The target was a HEAT repeat-containing protein from Arthrobacter.

Target sequence: MALKFRNLTVSPQDPVEQWGVEGLLAAVERGDINDWRRIARALRTDPHGKVAQQLSEVAAAAENPAIPTLLQRIHRQALTGKTAPKP

Starting antibody Fv, numbered sequentially along each chain: VH: QVQLQESGPGLVKPSETLSLTCTVSGGSINSPFYAWGWIRQPPGKGLEWIGSINLIELTEYNPSLKSRVTISVDTSKNQFSLKMNSMTAADTAVYYCARAVTQGYTGSGNTTTISFQYWGQGTLVTVSS VL: QSALTQPPSVSGAPGQRVAISCTGSSANIGGINLVHWYQQLPRTAPKLLIYGNNKRASGVPDRFSGSQSGTSASLVITGLQPEDEADYFCQSYDSSLDAEVFGTGTKVTVL

Here is the predicted structure of the unmutated complex.
Amino acid sequence: MALKFRNLTVSPQDPVEQWGVEGLLAAVERGDINDWRRIARALRTDPHGKVAQQLSEVAAAAENPAIPTLLQRIHRQALTGKTAPKP
Amino acid sequence: QVQLQESGPGLVKPSETLSLTCTVSGGSINSPFYAWGWIRQPPGKGLEWIGSINLIELTEYNPSLKSRVTISVDTSKNQFSLKMNSMTAADTAVYYCARAVTQGYTGSGNTTTISFQYWGQGTLVTVSS
Amino acid sequence: QSALTQPPSVSGAPGQRVAISCTGSSANIGGINLVHWYQQLPRTAPKLLIYGNNKRASGVPDRFSGSQSGTSASLVITGLQPEDEADYFCQSYDSSLDAEVFGTGTKVTVL
Repeated sequence: MALKFRNLTVSPQDPVEQWGVEGLLAAVERGDINDWRRIARALRTDPHGKVAQQLSEVAAAAENPAIPTLLQRIHRQALTGKTAPKP
Repeated sequence: QVQLQESGPGLVKPSETLSLTCTVSGGSINSPFYAWGWIRQPPGKGLEWIGSINLIELTEYNPSLKSRVTISVDTSKNQFSLKMNSMTAADTAVYYCARAVTQGYTGSGNTTTISFQYWGQGTLVTVSS
Repeated sequence: QSALTQPPSVSGAPGQRVAISCTGSSANIGGINLVHWYQQLPRTAPKLLIYGNNKRASGVPDRFSGSQSGTSASLVITGLQPEDEADYFCQSYDSSLDAEVFGTGTKVTVL
């Protein structure tokens, strides 16, 4: 199922940086692996930026305890630069 | 339940490249919440983590091996693979694939770890001329 | 030089209590660093036994328990059974090595 934002002025087609806390929460709770990839890419691109800050609030609000744990791991990797392997 | 099975050659010549594949059955590899790892155990010795991959393109390698290791996923075959270059006799070991779950501190912690919940049966790889 | 050190062996009679230590450092045990434990029966793959310091994996008897204090962790087996004869490994993330690390391993012998 494609992710949809309810009662927001932004859509999932907009850049992740524009989703806000509510859009990010919807994505981590209801999104598929591609939505997660977009969030991870945004974190790797700007690990100290607004998305990273908003994801702290998302982690606190998420109902599934696996979500805070996965977000924490993705952010740690983005901060250390340990990402995609070379061929 | 989820089952993992290693496949690949049991014998590799020195300086050659090892290629192993782990086939996952009884469940989908396509989840953000699991990582897929490789661990090895030299005969009669302890366990060494090689690396882990998550399908959201998060790949981690043991820094001691990183220069010669590549882990990849083929979602269409429900498989993940290990490639290790420049094999030597010191690389002789049983190689395990495993499904891992991220475990972390749920407070303000910056460190997480993975636990390896399901393991394959292992495959012995001998490096010999 | 291993990041997580365990005694090479421990032994006990059936019904007794044995404890296996896992000695680390602030880089790998304590605070936010969680410890997991694995049982490896002879000629088999490791099996997850304890995760998150003290949580038993599915199907693990309650005679197995884990704990963490300071920079050390402990696996305790009460009511030791002959089938508990195996190798046991602790595991955690080491922030100085930037790697998942396994302990040196402990062979449990049932007398």

Binding was never measured; every structure and outcome described here was computed.

The first design, VH I56P+T112V, was predicted to weaken binding greatly. VH Ile56 had rested against target Ile33, Trp36, Leu70 and Ile74, while VH Thr112 made a backbone hydrogen bond with target Arg76. The variant could not be placed reliably. Proline may have distorted CDR-H2 at this hydrophobic patch, though either edit could have been responsible.

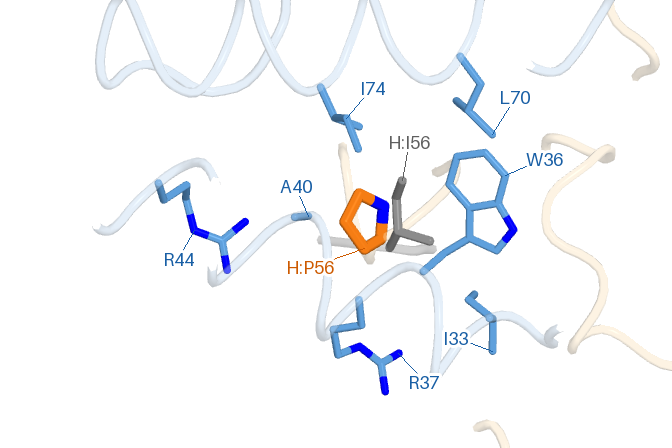
VH I56P, with the old side chain in gray, the new one in orange, and target residues including Ile33, Trp36, Leu70 and Ile74 in blue. In every panel, a dashed line is a polar contact in that particular model; a bond that most other predictions lack is treated as absent in the text.

With VH N30F+T112Q, predicted affinity also fell sharply. VH Asn30 had only grazed target Ile33, and the second edit again altered the residue bonded to target Arg76. No dependable complex emerged to show which larger side chain was the problem.

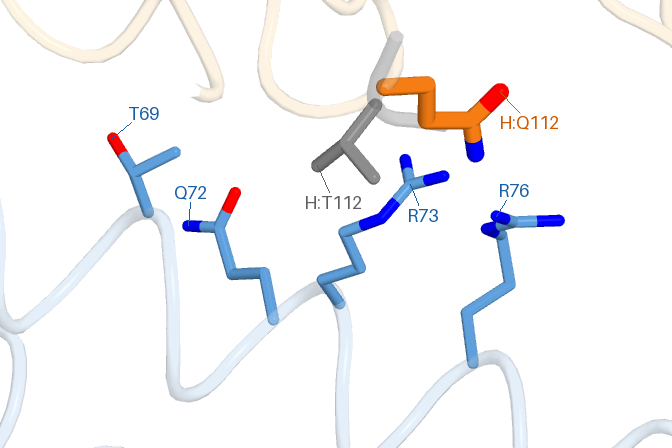
VH T112Q with target Thr69, Gln72, Arg73 and Arg76.

VH F33L + VL Y93K was computed to be unfavorable. VH Phe33 had nestled among target Trp36, Ala66, Ile67 and Leu70, and VL Tyr93 lay against target Arg76. The new arrangement was uncertain, but leucine offers less packing surface, and lysine might have repelled the arginine.

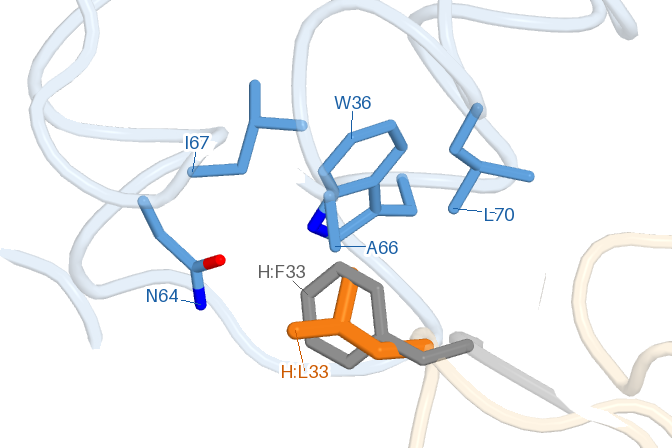
VH F33L among target Trp36, Ala66, Ile67 and Leu70.

VH N54W+L58F strengthened the modelled interaction and became the parent. VH Asn54 had scarcely reached target Leu70, whereas tryptophan lay against both Leu70 and Arg73. VH Phe58 kept the leucine's contact with target Gln77 and added Ile74, and VH Glu57 picked up target Arg37. The aromatic rings probably covered the target helix more fully, although their contributions could not be separated.

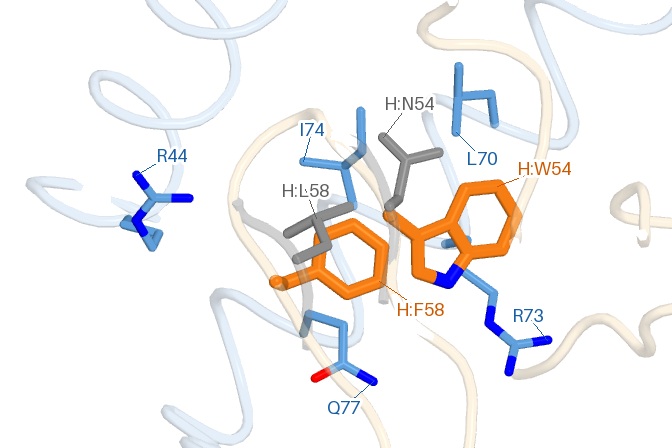
VH N54W+L58F with target Leu70, Arg73, Ile74 and Gln77.

On this parent, VH I56D+Y61H produced a large decrease in predicted affinity. VH Ile56 had been touching target Arg37 and Ile74, and VH Tyr61 target Ala84. No trustworthy binding geometry was found, so the cost of burying a carboxylate in place of isoleucine remained only a plausible explanation.

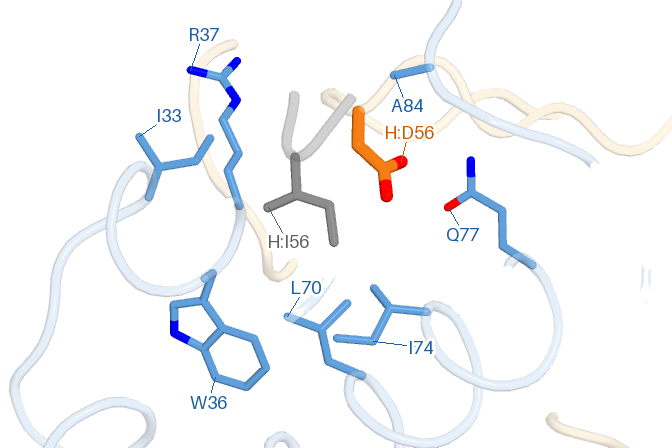
VH I56D with target Ile33, Trp36, Arg37 and Ile74.

The modelled interaction got weaker with VH P32Y+Y61I. VH Tyr32 retained the proline's contacts with target Ile33 and Trp36 and added Asp32, but VH Ile61 lost hold of target Ala84. Elsewhere, VH Thr59 gained a backbone hydrogen bond with target Gln77, while VH Asn30 and Thr102 came away from target Ile33 and Arg73, respectively. The gains apparently did not repay the lost packing.

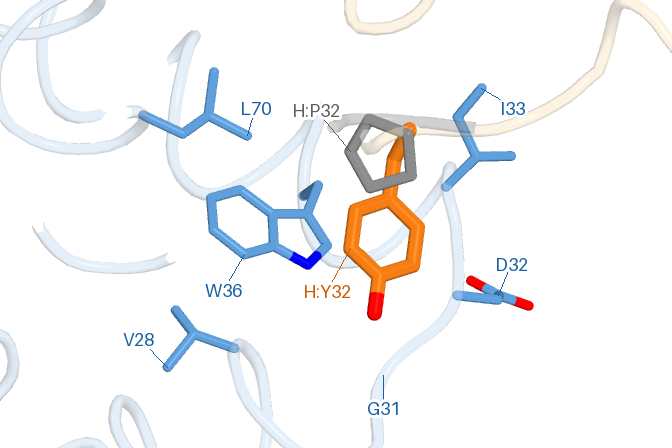
VH P32Y beside target Asp32, Ile33 and Trp36.

Predicted affinity increased with VH N30D+A35D, and both edits were carried forward. VH Ala35 had lacked a consistent partner, but aspartate there formed a salt bridge with target Arg73. VH Asp30 touched target Ile33 more lightly than the asparagine had. The binder shifted, bringing VH Trp54 onto target Ile74 and taking VH Glu57 off target Arg37. Target Arg73 also gained a hydrogen bond with VH Thr102, giving up its salt bridge with VH Glu60 and backbone hydrogen bond with VH Thr112. The arginine's new partners plausibly suited it better, though VH A35D was never tested alone.

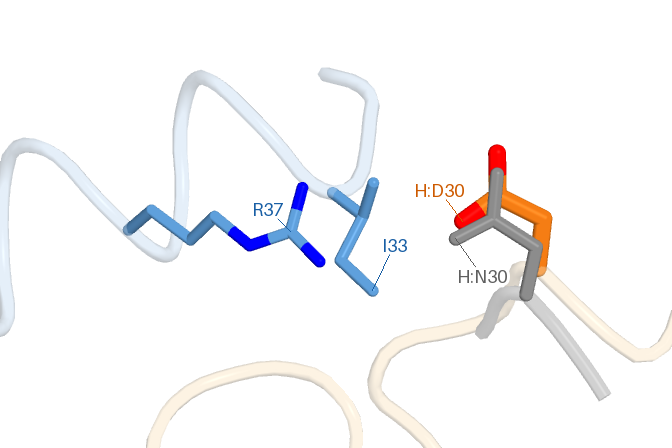
VH N30D with target Ile33 and Arg37.

VH F58T+T112W was computed to be favorable and became the next parent. At VH position 58, packing against target Gln77 dwindled to a glancing contact. Meanwhile VH Trp112 settled against target Arg73, which the threonine had only brushed. An indole offers arginine a broad face for stacking and cation-pi attraction, which may have outweighed any loss from removing the phenylalanine.

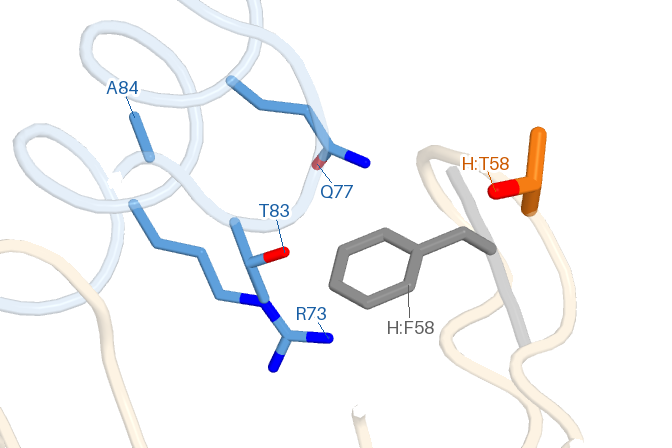
VH F58T with target Arg73, Gln77, Thr83 and Ala84.

The design carrying VH G104H+Y105E was predicted to weaken binding. Where glycine had just reached target Thr69, VH His104 contacted Thr69 and Gln72 and hydrogen-bonded to the latter. VH Glu105, however, lost the tyrosine's packing and hydrogen bond with target Arg76. Despite its complementary charge it formed no lasting salt bridge, suggesting that the ring served this site better.

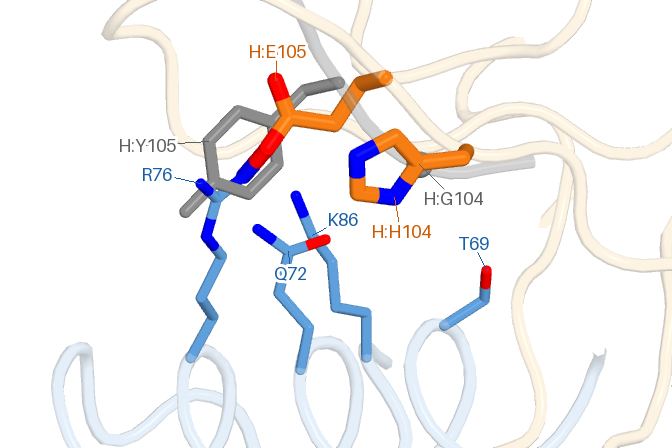
VH G104H+Y105E with target Thr69, Gln72 and Arg76.

VH W54E+I56Y made the modelled interaction much weaker. In the parent, VH Trp54 covered target Leu70, Arg73 and Ile74, and VH Ile56 met target Ile33 and Trp36. The variant had no well-defined placement. Glutamate would be a poor match for the aliphatic part of that surface, and tyrosine may have been too bulky.

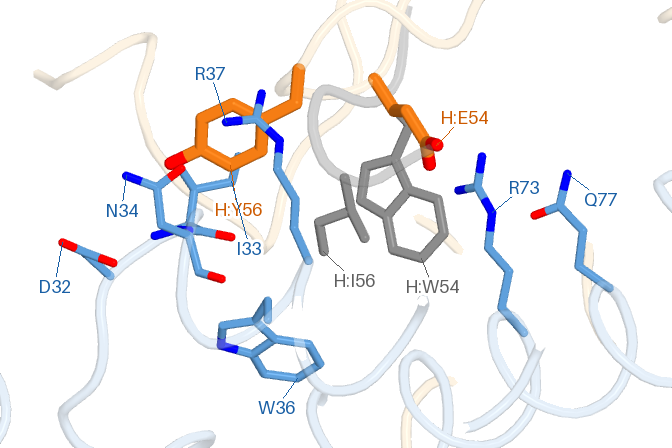
VH W54E+I56Y superimposed on the parent's pose, with target Ile33, Trp36, Arg37 and Arg73.

VH L55W+S108W was computed to be strongly unfavorable. VH Trp55 preserved the leucine's contact with target Ile33 and backbone hydrogen bond with Arg37, and spread over Trp36, Arg37 and Ile74. VH Trp108 skimmed target Arg76, where serine had had no regular partner. Target Ile33 gained VH Asp30 but lost VH Ile56. Displacing that isoleucine may have mattered, but the contacts did not readily explain so large a decline.

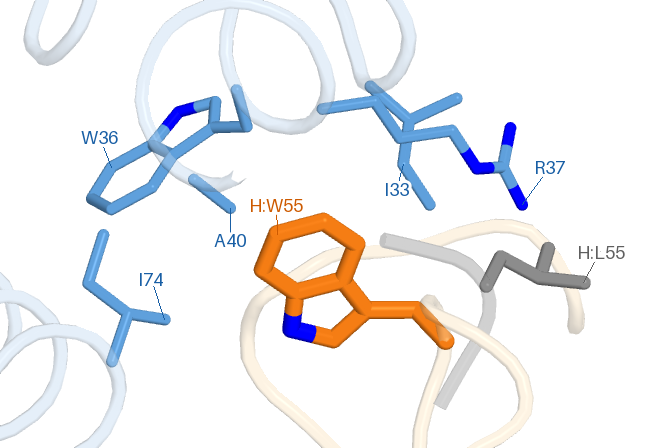
VH L55W with target Ile33, Trp36, Arg37 and Ile74.

Predicted affinity dropped steeply with VH F33L+T102N. VH Leu33 kept only faint contact with target Ala66 and Leu70, abandoning Trp36 and Ile67. VH Asn102 lost the threonine's packing against target Thr69 and its hydrogen bond with Arg73. VH Trp54 also left target Leu70, and new contacts from VH Asp30, Pro32 and Thr58 evidently did not compensate. Both designs containing VH F33L had lost ground, consistent with a need for the ring, though neither isolated it.

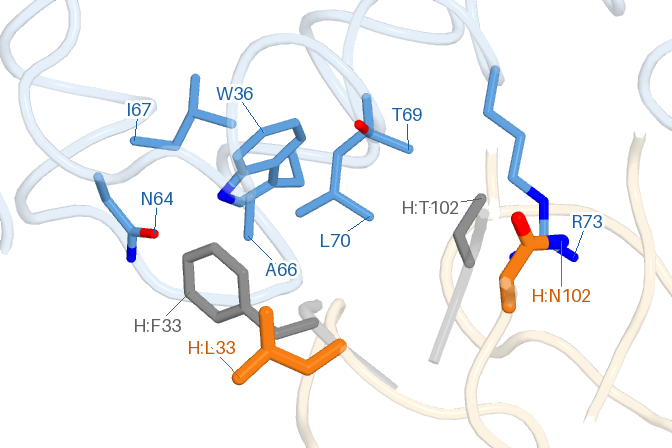
VH F33L+T102N with target Trp36, Ala66, Ile67, Thr69, Leu70 and Arg73.

VH P32G+N110F was predicted to weaken binding substantially. VH Pro32 had leaned on target Trp36, whereas glycine merely grazed Ile33 and Leu70. VH Phe110 exchanged the asparagine's marginal contact with target Arg76 for packing against Gln72. Losing proline's surface and rigidity may have loosened CDR-H1.

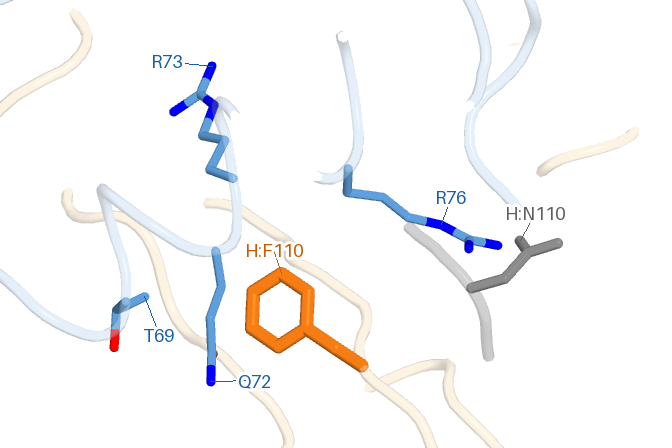
VH N110F with target Gln72, Arg73 and Arg76, the parent superimposed on the new pose.

With VH L55I+Y105A, the modelled interaction became far weaker. VH Ile55 reproduced the leucine's contacts with target Ile33 and Arg37, and VH Asp30 closed onto target Ile33. VH Ala105, by contrast, lost both the packing and the hydrogen bond with target Arg76. That made the missing tyrosine the likelier cause, in keeping with the earlier glutamate edit.

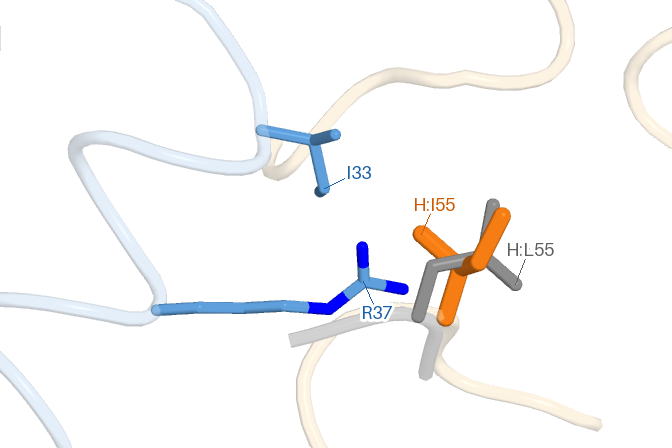
VH L55I beside target Ile33 and Arg37.

VH I56W+N110Y decreased predicted affinity. VH Trp56 kept target Ile33 but traded Trp36 for Asn34, while VH Tyr110 turned a slight contact with target Arg76 into packing and a backbone hydrogen bond. The binder moved, adding a salt bridge from VH Glu57 to target Arg37 and CDR-H3 contacts with target Pro68 and Gln72, but VH Tyr105 no longer lay against target Arg76. The contacts surrendered may have been worth more than those acquired.

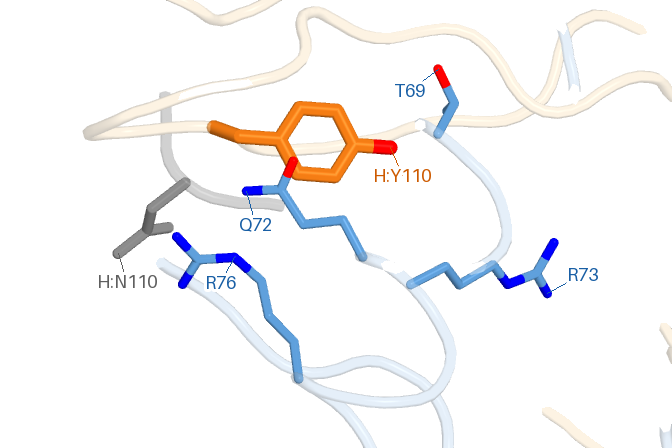
VH N110Y with target Gln72, Arg73 and Arg76, the parent overlaid on the new pose.

The best design overall was therefore the one made by VH F58T+T112W. Relative to the start it carried VH N30D+A35D+N54W+L58T+T112W, with VL unchanged, and its predicted binding was much stronger, with a confidently modelled interface.

Final sequence: VH: QVQLQESGPGLVKPSETLSLTCTVSGGSIDSPFYDWGWIRQPPGKGLEWIGSIWLIETTEYNPSLKSRVTISVDTSKNQFSLKMNSMTAADTAVYYCARAVTQGYTGSGNTWTISFQYWGQGTLVTVSS VL: QSALTQPPSVSGAPGQRVAISCTGSSANIGGINLVHWYQQLPRTAPKLLIYGNNKRASGVPDRFSGSQSGTSASLVITGLQPEDEADYFCQSYDSSLDAEVFGTGTKVTVL

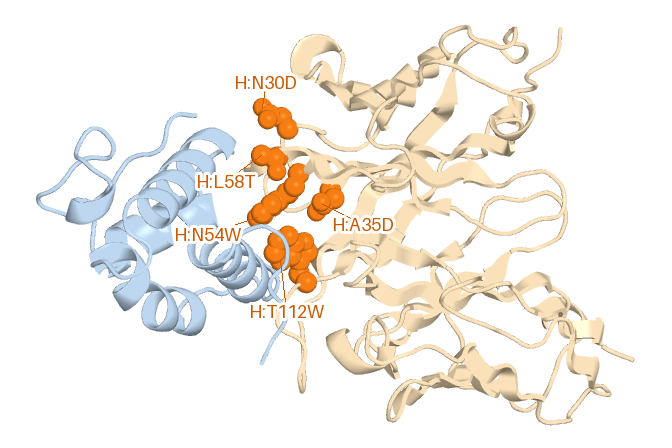
The whole final complex, with the target in pale blue, the binder in pale orange and side chains that differ from the start as orange spheres.

Taken together, the predictions favored a binder that covered the target's hydrophobic helical surface and gave the nearby arginines well-placed partners. The nonpolar side suited aromatic rings at VH Phe33, against target Trp36, Ala66, Ile67 and Leu70, and at VH Trp54, against target Leu70, Arg73 and Ile74. Compact nonpolar residues at VH Pro32, Leu55 and Ile56 covered target Ile33 and Trp36. Target Arg73 was best served by an acid at VH Asp35, a hydrogen-bonding VH Thr102 and a further ring at VH Trp112. Target Arg76 paired with VH Tyr105, and target Arg44 with the acidic VH Glu57.

Because the edits came in pairs, these preferences remained inferences. The predictions argued against removing the rings at VH positions 32, 33, 54 and 105, putting proline, an acid or a bulky aromatic at VH position 56, and adding new contacts at the expense of this core.